Interviewer: The target is a nucleotidyltransferase from an unclassified Treponema, with this sequence: MDQDVRWKQRFANYRKALENLEKASIQDSYNELERQGFIKDFELCHELAWKTLQDLLRERGYDDIAGPKPVMRQAFFDGLISDGELWGALHEARNLAAHTYDLERAILLEKEIKARFLAAFRQLRTRLEGLGEP

The starting minibinder is: MDREEALAGMKEFLSLFNKYVNPGNWEAFEEEVKKYGAFVDDDVGAVVVPVNGVNVMIQEKSPGDYKLAVRFSDGIKLSMDIDEFKELIKEFE

The two are predicted to dock like this:
Amino acid sequence: MDQDVRWKQRFANYRKALENLEKASIQDSYNELERQGFIKDFELCHELAWKTLQDLLRERGYDDIAGPKPVMRQAFFDGLISDGELWGALHEARNLAAHTYDLERAILLEKEIKARFLAAFRQLRTRLEGLGEP
Amino acid sequence: MDREEALAGMKEFLSLFNKYVNPGNWEAFEEEVKKYGAFVDDDVGAVVVPVNGVNVMIQEKSPGDYKLAVRFSDGIKLSMDIDEFKELIKEFE
């Protein structure tokens, strides 16, 4: 089973993106450029999270599941993620980030990533590491 | 799996269904189930509600036409309509 499977390759990229988000999260305050970089790190983690889950679900026989909402819905139903409301909020926050350059909203997103969403990404890392062990 | 906990969870979901979904108040249903930590996908009218160790997925296929799935704590999954869900509850009683 320890073949070069697609979800494990994407999960490796997810872990690196999450390490970058974690490193950036240590900083107490950000200038505008730093904040946008932090938000971009968050956006990448979101993308890699749901795409890793999509690859995993396809390995499990869910051949027609595509896109962040259907993937998160099925992953939550199957117990791959543990808090549906949190992942729903995370997805909505990602969508709002893509459509705003408003400083107030960027600061709120920065705070919410640190307060809530980072933990969700860490939980997923732990869950998938348990599945990927040779 | 604890059969009594699973029964209680399914009954709680049926209560939510009767209160919000059956009368056609899907938006109120979506709002109410947030306190359960539910995942809401309003693009396709689908919701996953964790209740007492059981995950219930419900999707409105068309007005009044619902598809349900239940995942128990041991990983067993069943798909059904609302009438079959009610019969499943009776079997657990």

Designer: However plausible they sound, all the structures and binding effects here are computed, not measured.

Interviewer: After I76T, is the binder predicted to bind more or less avidly?

Designer: More avidly, it seems. Neither isoleucine nor threonine at this position on the binder's fifth strand steadily touches the target, so contacts don't explain the gain. I76T enters the parent sequence, the best design so far.

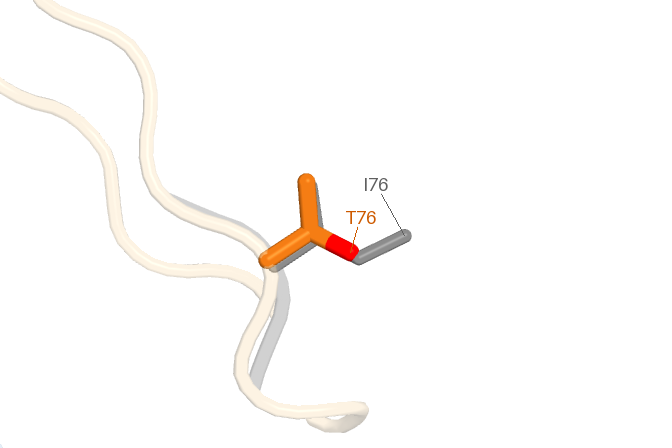
I76T, with no target residue close enough to draw; close-ups show old side chains in gray, new ones in orange and target residues in blue. In every panel, a dashed line is a polar contact in that particular model; the text follows the consensus of the predictions, so the two can differ.

Interviewer: Is the M57L/A69L mutant predicted to be the better binder?

Designer: No, it is comparable, so the parent sequence stays. On the binder's third strand, Leu57 rests against the target's Arg73 and Phe77, as methionine does. On the fourth, Leu69 meets the same Phe77 as alanine. These hydrophobic swaps apparently just preserve the packing.

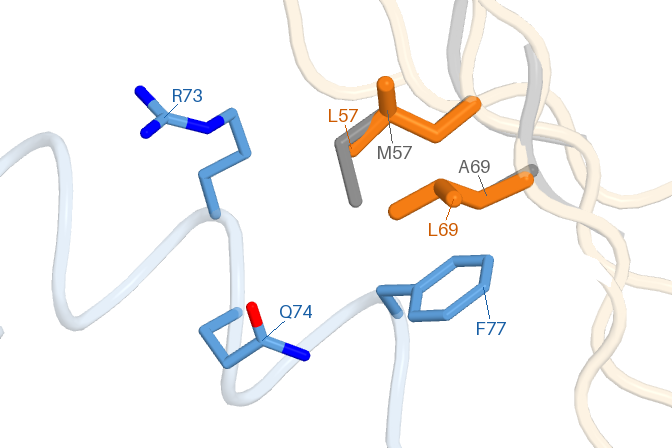
M57L/A69L beside the target's Arg73, Gln74 and Phe77.

Interviewer: Is F39W expected to let the binder engage the target more strongly?

Designer: No, far less strongly. Phe39, on the binder's first strand, nestles among the target's Met72, Arg73, Phe76 and Gly84. Tryptophan keeps those and reaches Trp87, but the binder's Gly37 loses its backbone hydrogen bond to target Glu85, and its Asp41 stops packing against target Lys69. The larger ring probably nudges its neighbours out of place.

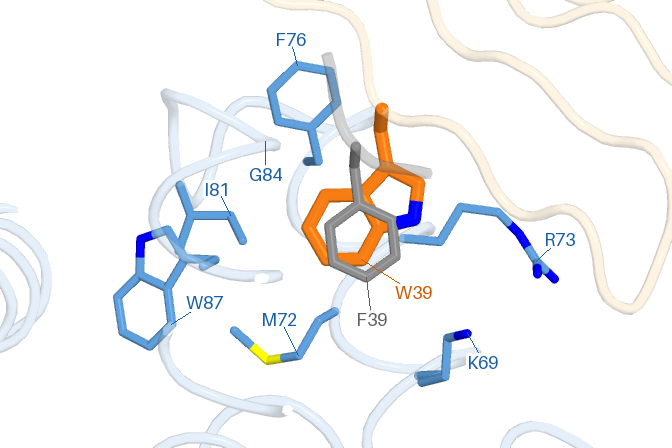
F39W among target residues including Met72, Arg73, Phe76 and Trp87.

Interviewer: Does F39N/A69M improve predicted binding?

Designer: No, it makes it much worse, and no reliable bound arrangement emerges. Trading the binder's Phe39 ring for a small polar amide may empty a hydrophobic site, while its Met69 may crowd target Phe77. Their effects can't be separated.

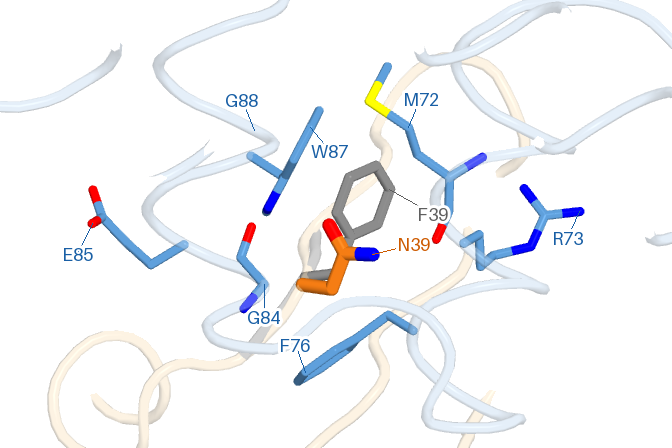
F39N laid onto the parent's pose, near the target's Met72, Arg73 and Phe76.

Interviewer: Tell me plainly whether D41E/N55L helps or harms predicted binding.

Designer: It harms. On the binder's first strand, Glu41 keeps aspartate's salt bridge to target Arg73, but packs against Pro70 instead of that arginine. On the third, leucine cannot make Asn55's hydrogen bonds to the target backbone at Phe76 and Phe77. The binder's Asp43 also loses its salt bridge to target Lys69. The missing polar links may explain the drop.

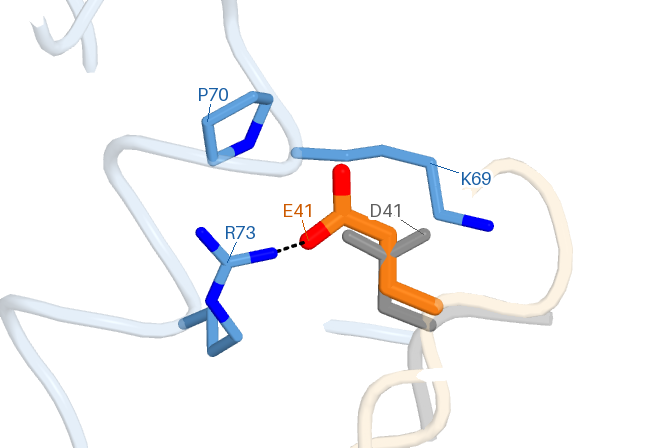
D41E beside the target's Lys69, Pro70 and Arg73.

Interviewer: Characterise the modelled effect of D41E/D43G on binding.

Designer: Unfavourable: binding suffers. The binder's Glu41 again bridges to target Arg73 without packing against it, and glycine removes the salt bridge from the binder's loop residue Asp43 to target Lys69. Both D41E mutants lose that bridge, so the longer acid alone may not be responsible.

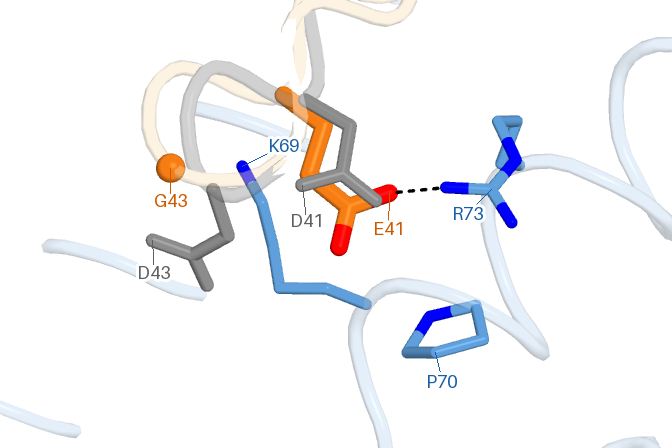
D41E/D43G near the target's Lys69, Pro70 and Arg73.

Interviewer: After D42Q/R71E, is binding predicted to be more or less avid?

Designer: Far less avid, with no trustworthy placement on the target. In the parent sequence, loop residue Asp42 pairs with target Lys69, while fourth-strand Arg71 lies against target Phe77 and Asp78, hydrogen-bonding to the latter's backbone. Neutralising one charge and putting an acid beside Asp78 plausibly spoils both patches.

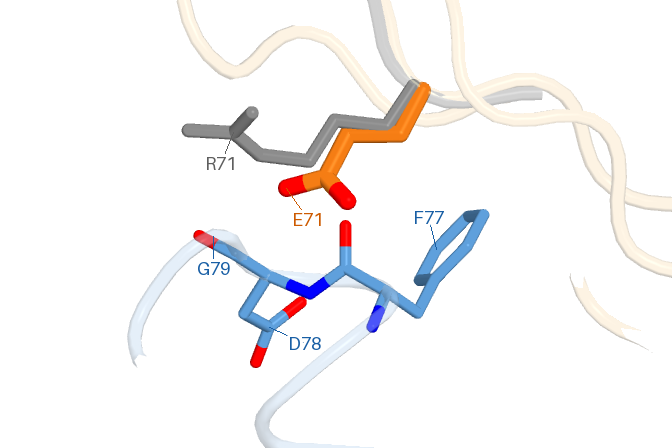
R71E laid onto the parent's pose, near the target's Phe77, Asp78 and Gly79.

Interviewer: Is V47A/N52I predicted to be the better binder?

Designer: Yes, and both changes join the parent sequence. Neither binder position, 47 on the second strand or 52 in a loop, has a lasting target contact before or after. The binder's Phe39 gains packing against target Lys69, while its Asn55 loses the hydrogen bond to target Phe77. Any benefit looks indirect, and neither change can claim it alone.

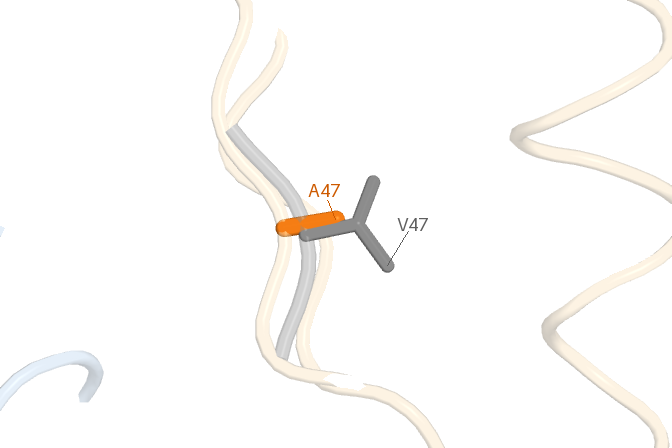
V47A, with no target residue near enough to draw.

Interviewer: Will F39Y/A46G let the binder engage more strongly in the prediction?

Designer: No, much less strongly. The binder's Tyr39 lacks phenylalanine's contacts with target Lys69 and Gly88, and on the second strand, glycine removes Ala46's packing against target Arg73. The bond between binder Gly37 and target Glu85 also goes. The added hydroxyl may fit poorly, though glycine could also loosen the strand.

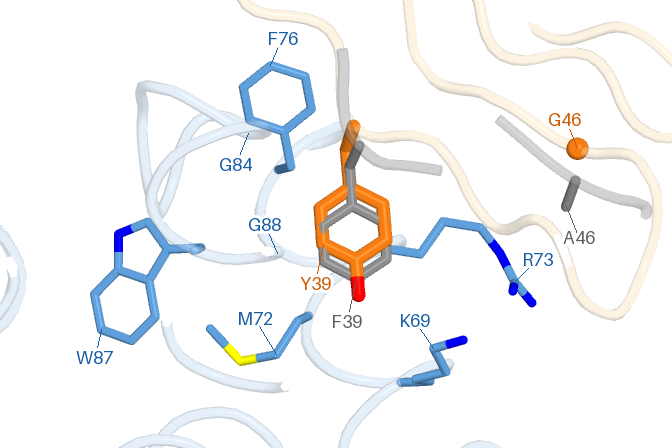
F39Y/A46G near target residues including Lys69, Arg73, Phe76 and Gly88.

Interviewer: Does A8E improve predicted binding?

Designer: No, it's roughly neutral and isn't kept. Position 8, in the binder's first helix, makes no steady target contact either way, so the new charge presumably has no partner there.

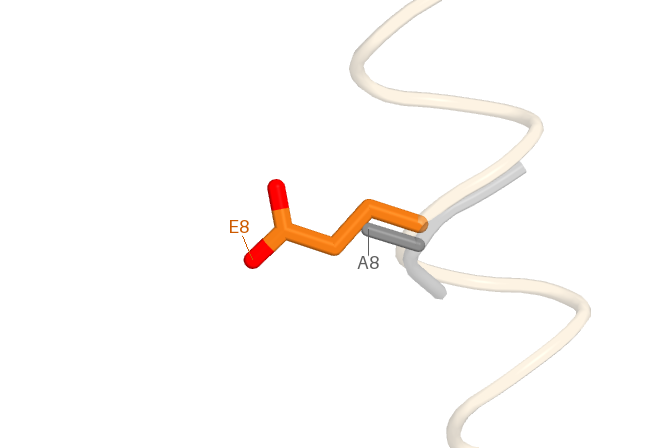
A8E, with no target residue within drawing range.

Interviewer: Plainly, is V70I expected to help or harm binding?

Designer: Neither, really, so valine stays. Both side chains, on the binder's fourth strand, only graze the target's Phe77, and the extra carbon seems to add no useful packing.

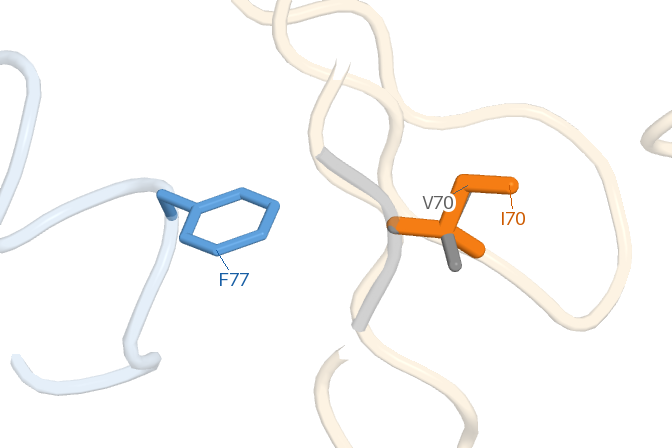
V70I beside the target's Phe77.

Interviewer: How would you characterise the predicted effect of G37R/D43W?

Designer: Strongly unfavourable. The binder's Gly37, in a loop, makes backbone hydrogen bonds to target Gly84 and Glu85. Arginine gains a salt bridge to target Asp83 but loses the Glu85 bond. The binder's Trp43 gives up the bridge to target Lys69, and its Asn55 no longer bonds to target Phe76. One new charge pair apparently cannot repay those losses.

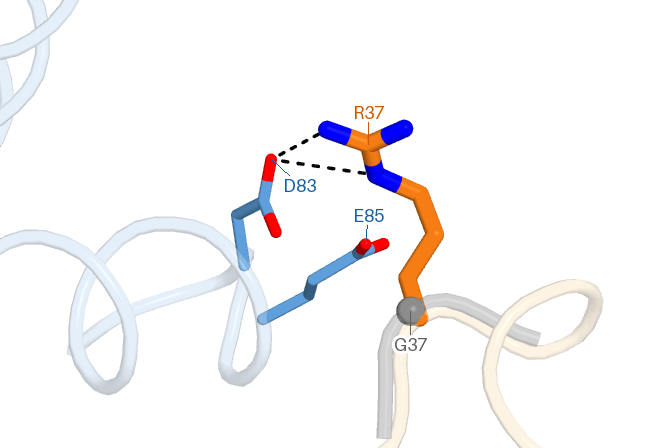
G37R beside the target's Asp83 and Glu85.

Interviewer: With F39S/N55L, is the modelled binding more or less avid?

Designer: Less avid, it seems. The binder's Ser39 retains only the target's Phe76 and Gly84 from phenylalanine's broad footprint. Its Leu55 still touches target Phe77 but cannot hydrogen-bond to the Phe76 backbone. Lost packing and the lost bond could both contribute.

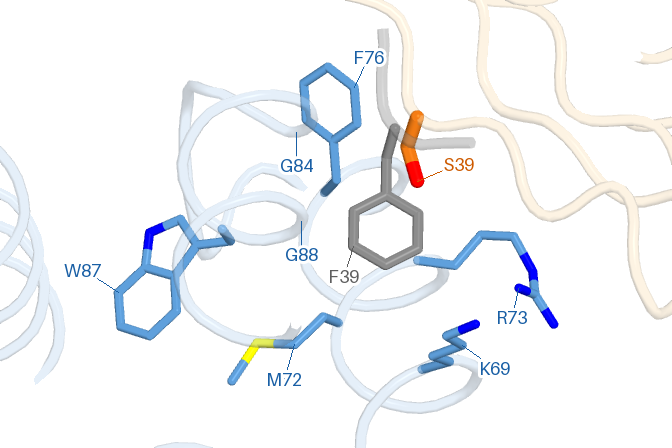
F39S among target residues including Met72, Phe76 and Gly84.

Interviewer: Is F39S/A69Y predicted to be the better binder?

Designer: No, it is far worse, and no convincing complex forms in the prediction. Serine at binder position 39 still allows one when paired with N55L, so I suspect Tyr69 adds trouble, crowding target Phe77 where alanine or leucine fits.

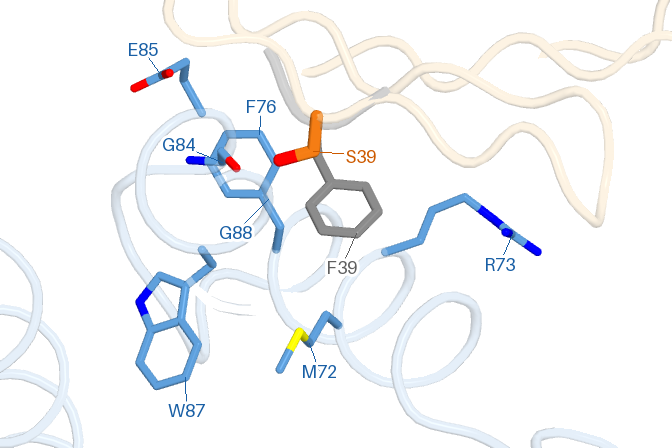
F39S laid onto the parent's pose, near the target's Met72, Arg73 and Phe76.

Interviewer: Is D41Y expected to make the binder engage more strongly?

Designer: No, far less strongly. The binder's Tyr41 reaches the target's Gly88, His91 and Glu92, hydrogen-bonding to the last, but forfeits aspartate's salt bridge to Arg73. The binder's Phe39 also loses target Lys69 and Gly88, and its Gly37 loses the Glu85 bond. The new contacts seem to come at the expense of more valuable ones.

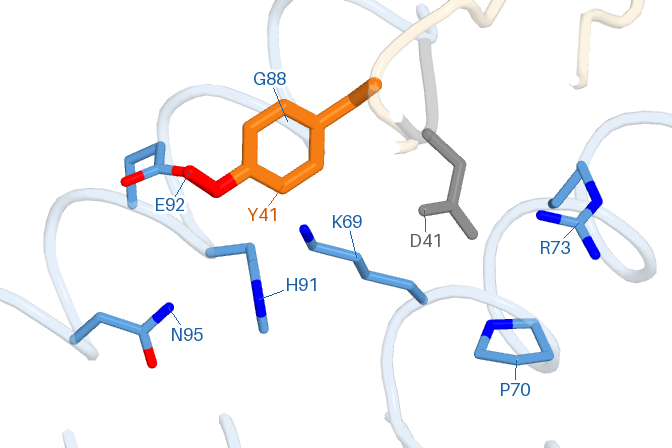
D41Y among target residues including Arg73, Gly88, His91 and Glu92.

Interviewer: Does F39R/R71D improve predicted binding?

Designer: No, it makes it much worse, leaving no dependable pose. The binder's Arg39 would bring positive charge into a largely hydrophobic site beside target Arg73, and its Asp71 would face target Asp78. Repulsion at either place is plausible.

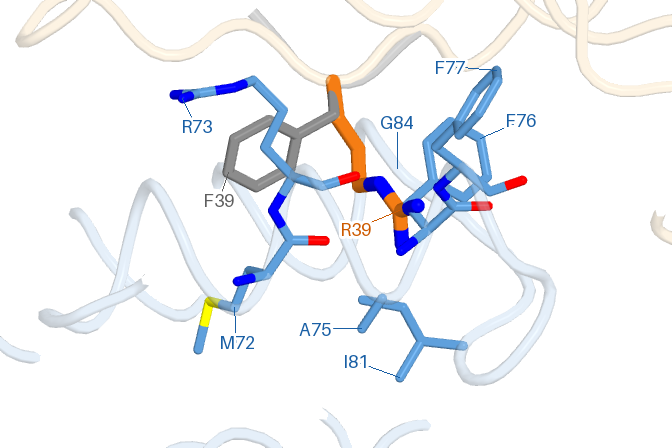
F39R laid onto the parent's pose, near the target's Met72, Arg73 and Phe76.

Interviewer: Tell me plainly whether E31K/E60R helps or harms predicted binding.

Designer: It helps, and both changes are kept. Neither binder position, 31 in the second helix or 60 on the third strand, steadily contacts the target before or after, but the binder's Lys34 now settles against target Glu85. A less negative binder may suit that acidic neighbourhood, though this is an inference about the pair.

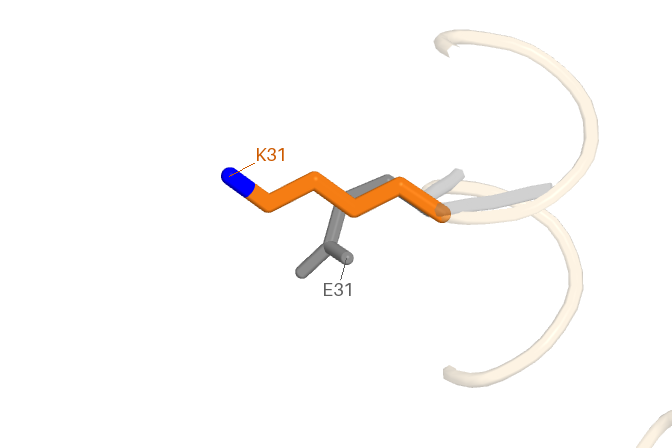
E31K, with no target residue close enough to show.

Interviewer: Which design comes out best, and what does this target want?

Designer: The best carries E31K/V47A/N52I/E60R/I76T and is predicted to bind far better than the start, with a confidently modelled interface: MDREEALAGMKEFLSLFNKYVNPGNWEAFEKEVKKYGAFVDDDVGAAVVPVIGVNVMIQRKSPGDYKLAVRFSDGTKLSMDIDEFKELIKEFE

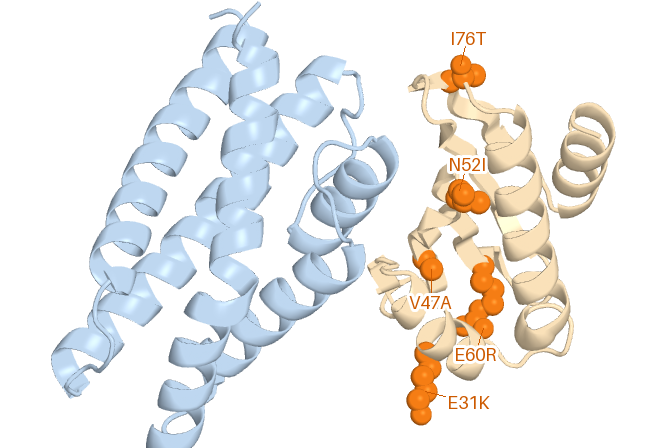
The final complex, target in pale blue and binder in pale orange, with side chains that differ from the start as orange spheres.

Designer: The predictions favour keeping the binder's Phe39 against the target's Met72, Arg73 and Phe76, since every mutant replacing it fares worse. They favour modest hydrophobic side chains at binder positions 48, 50, 57 and 69 over the target's Phe76 and Phe77, although 48 and 50 are never varied here.

Around that core, the favoured binder has aspartates at 41 to 43 facing target Lys69 and Arg73, and Arg71 and Lys77 beside target Asp78. Its Gly37 and Ala38 bond backbone to backbone with the target's Gly84–Glu85 stretch, and its Asn55 bonds to the backbone of target Phe76.

The predictions argue against extra bulk at binder positions 39 and 41, and probably against a large ring at 69, acids at 71, or trading established hydrogen bonds for new contacts. All the predicted gains come from positions that make no steady contact with the target themselves.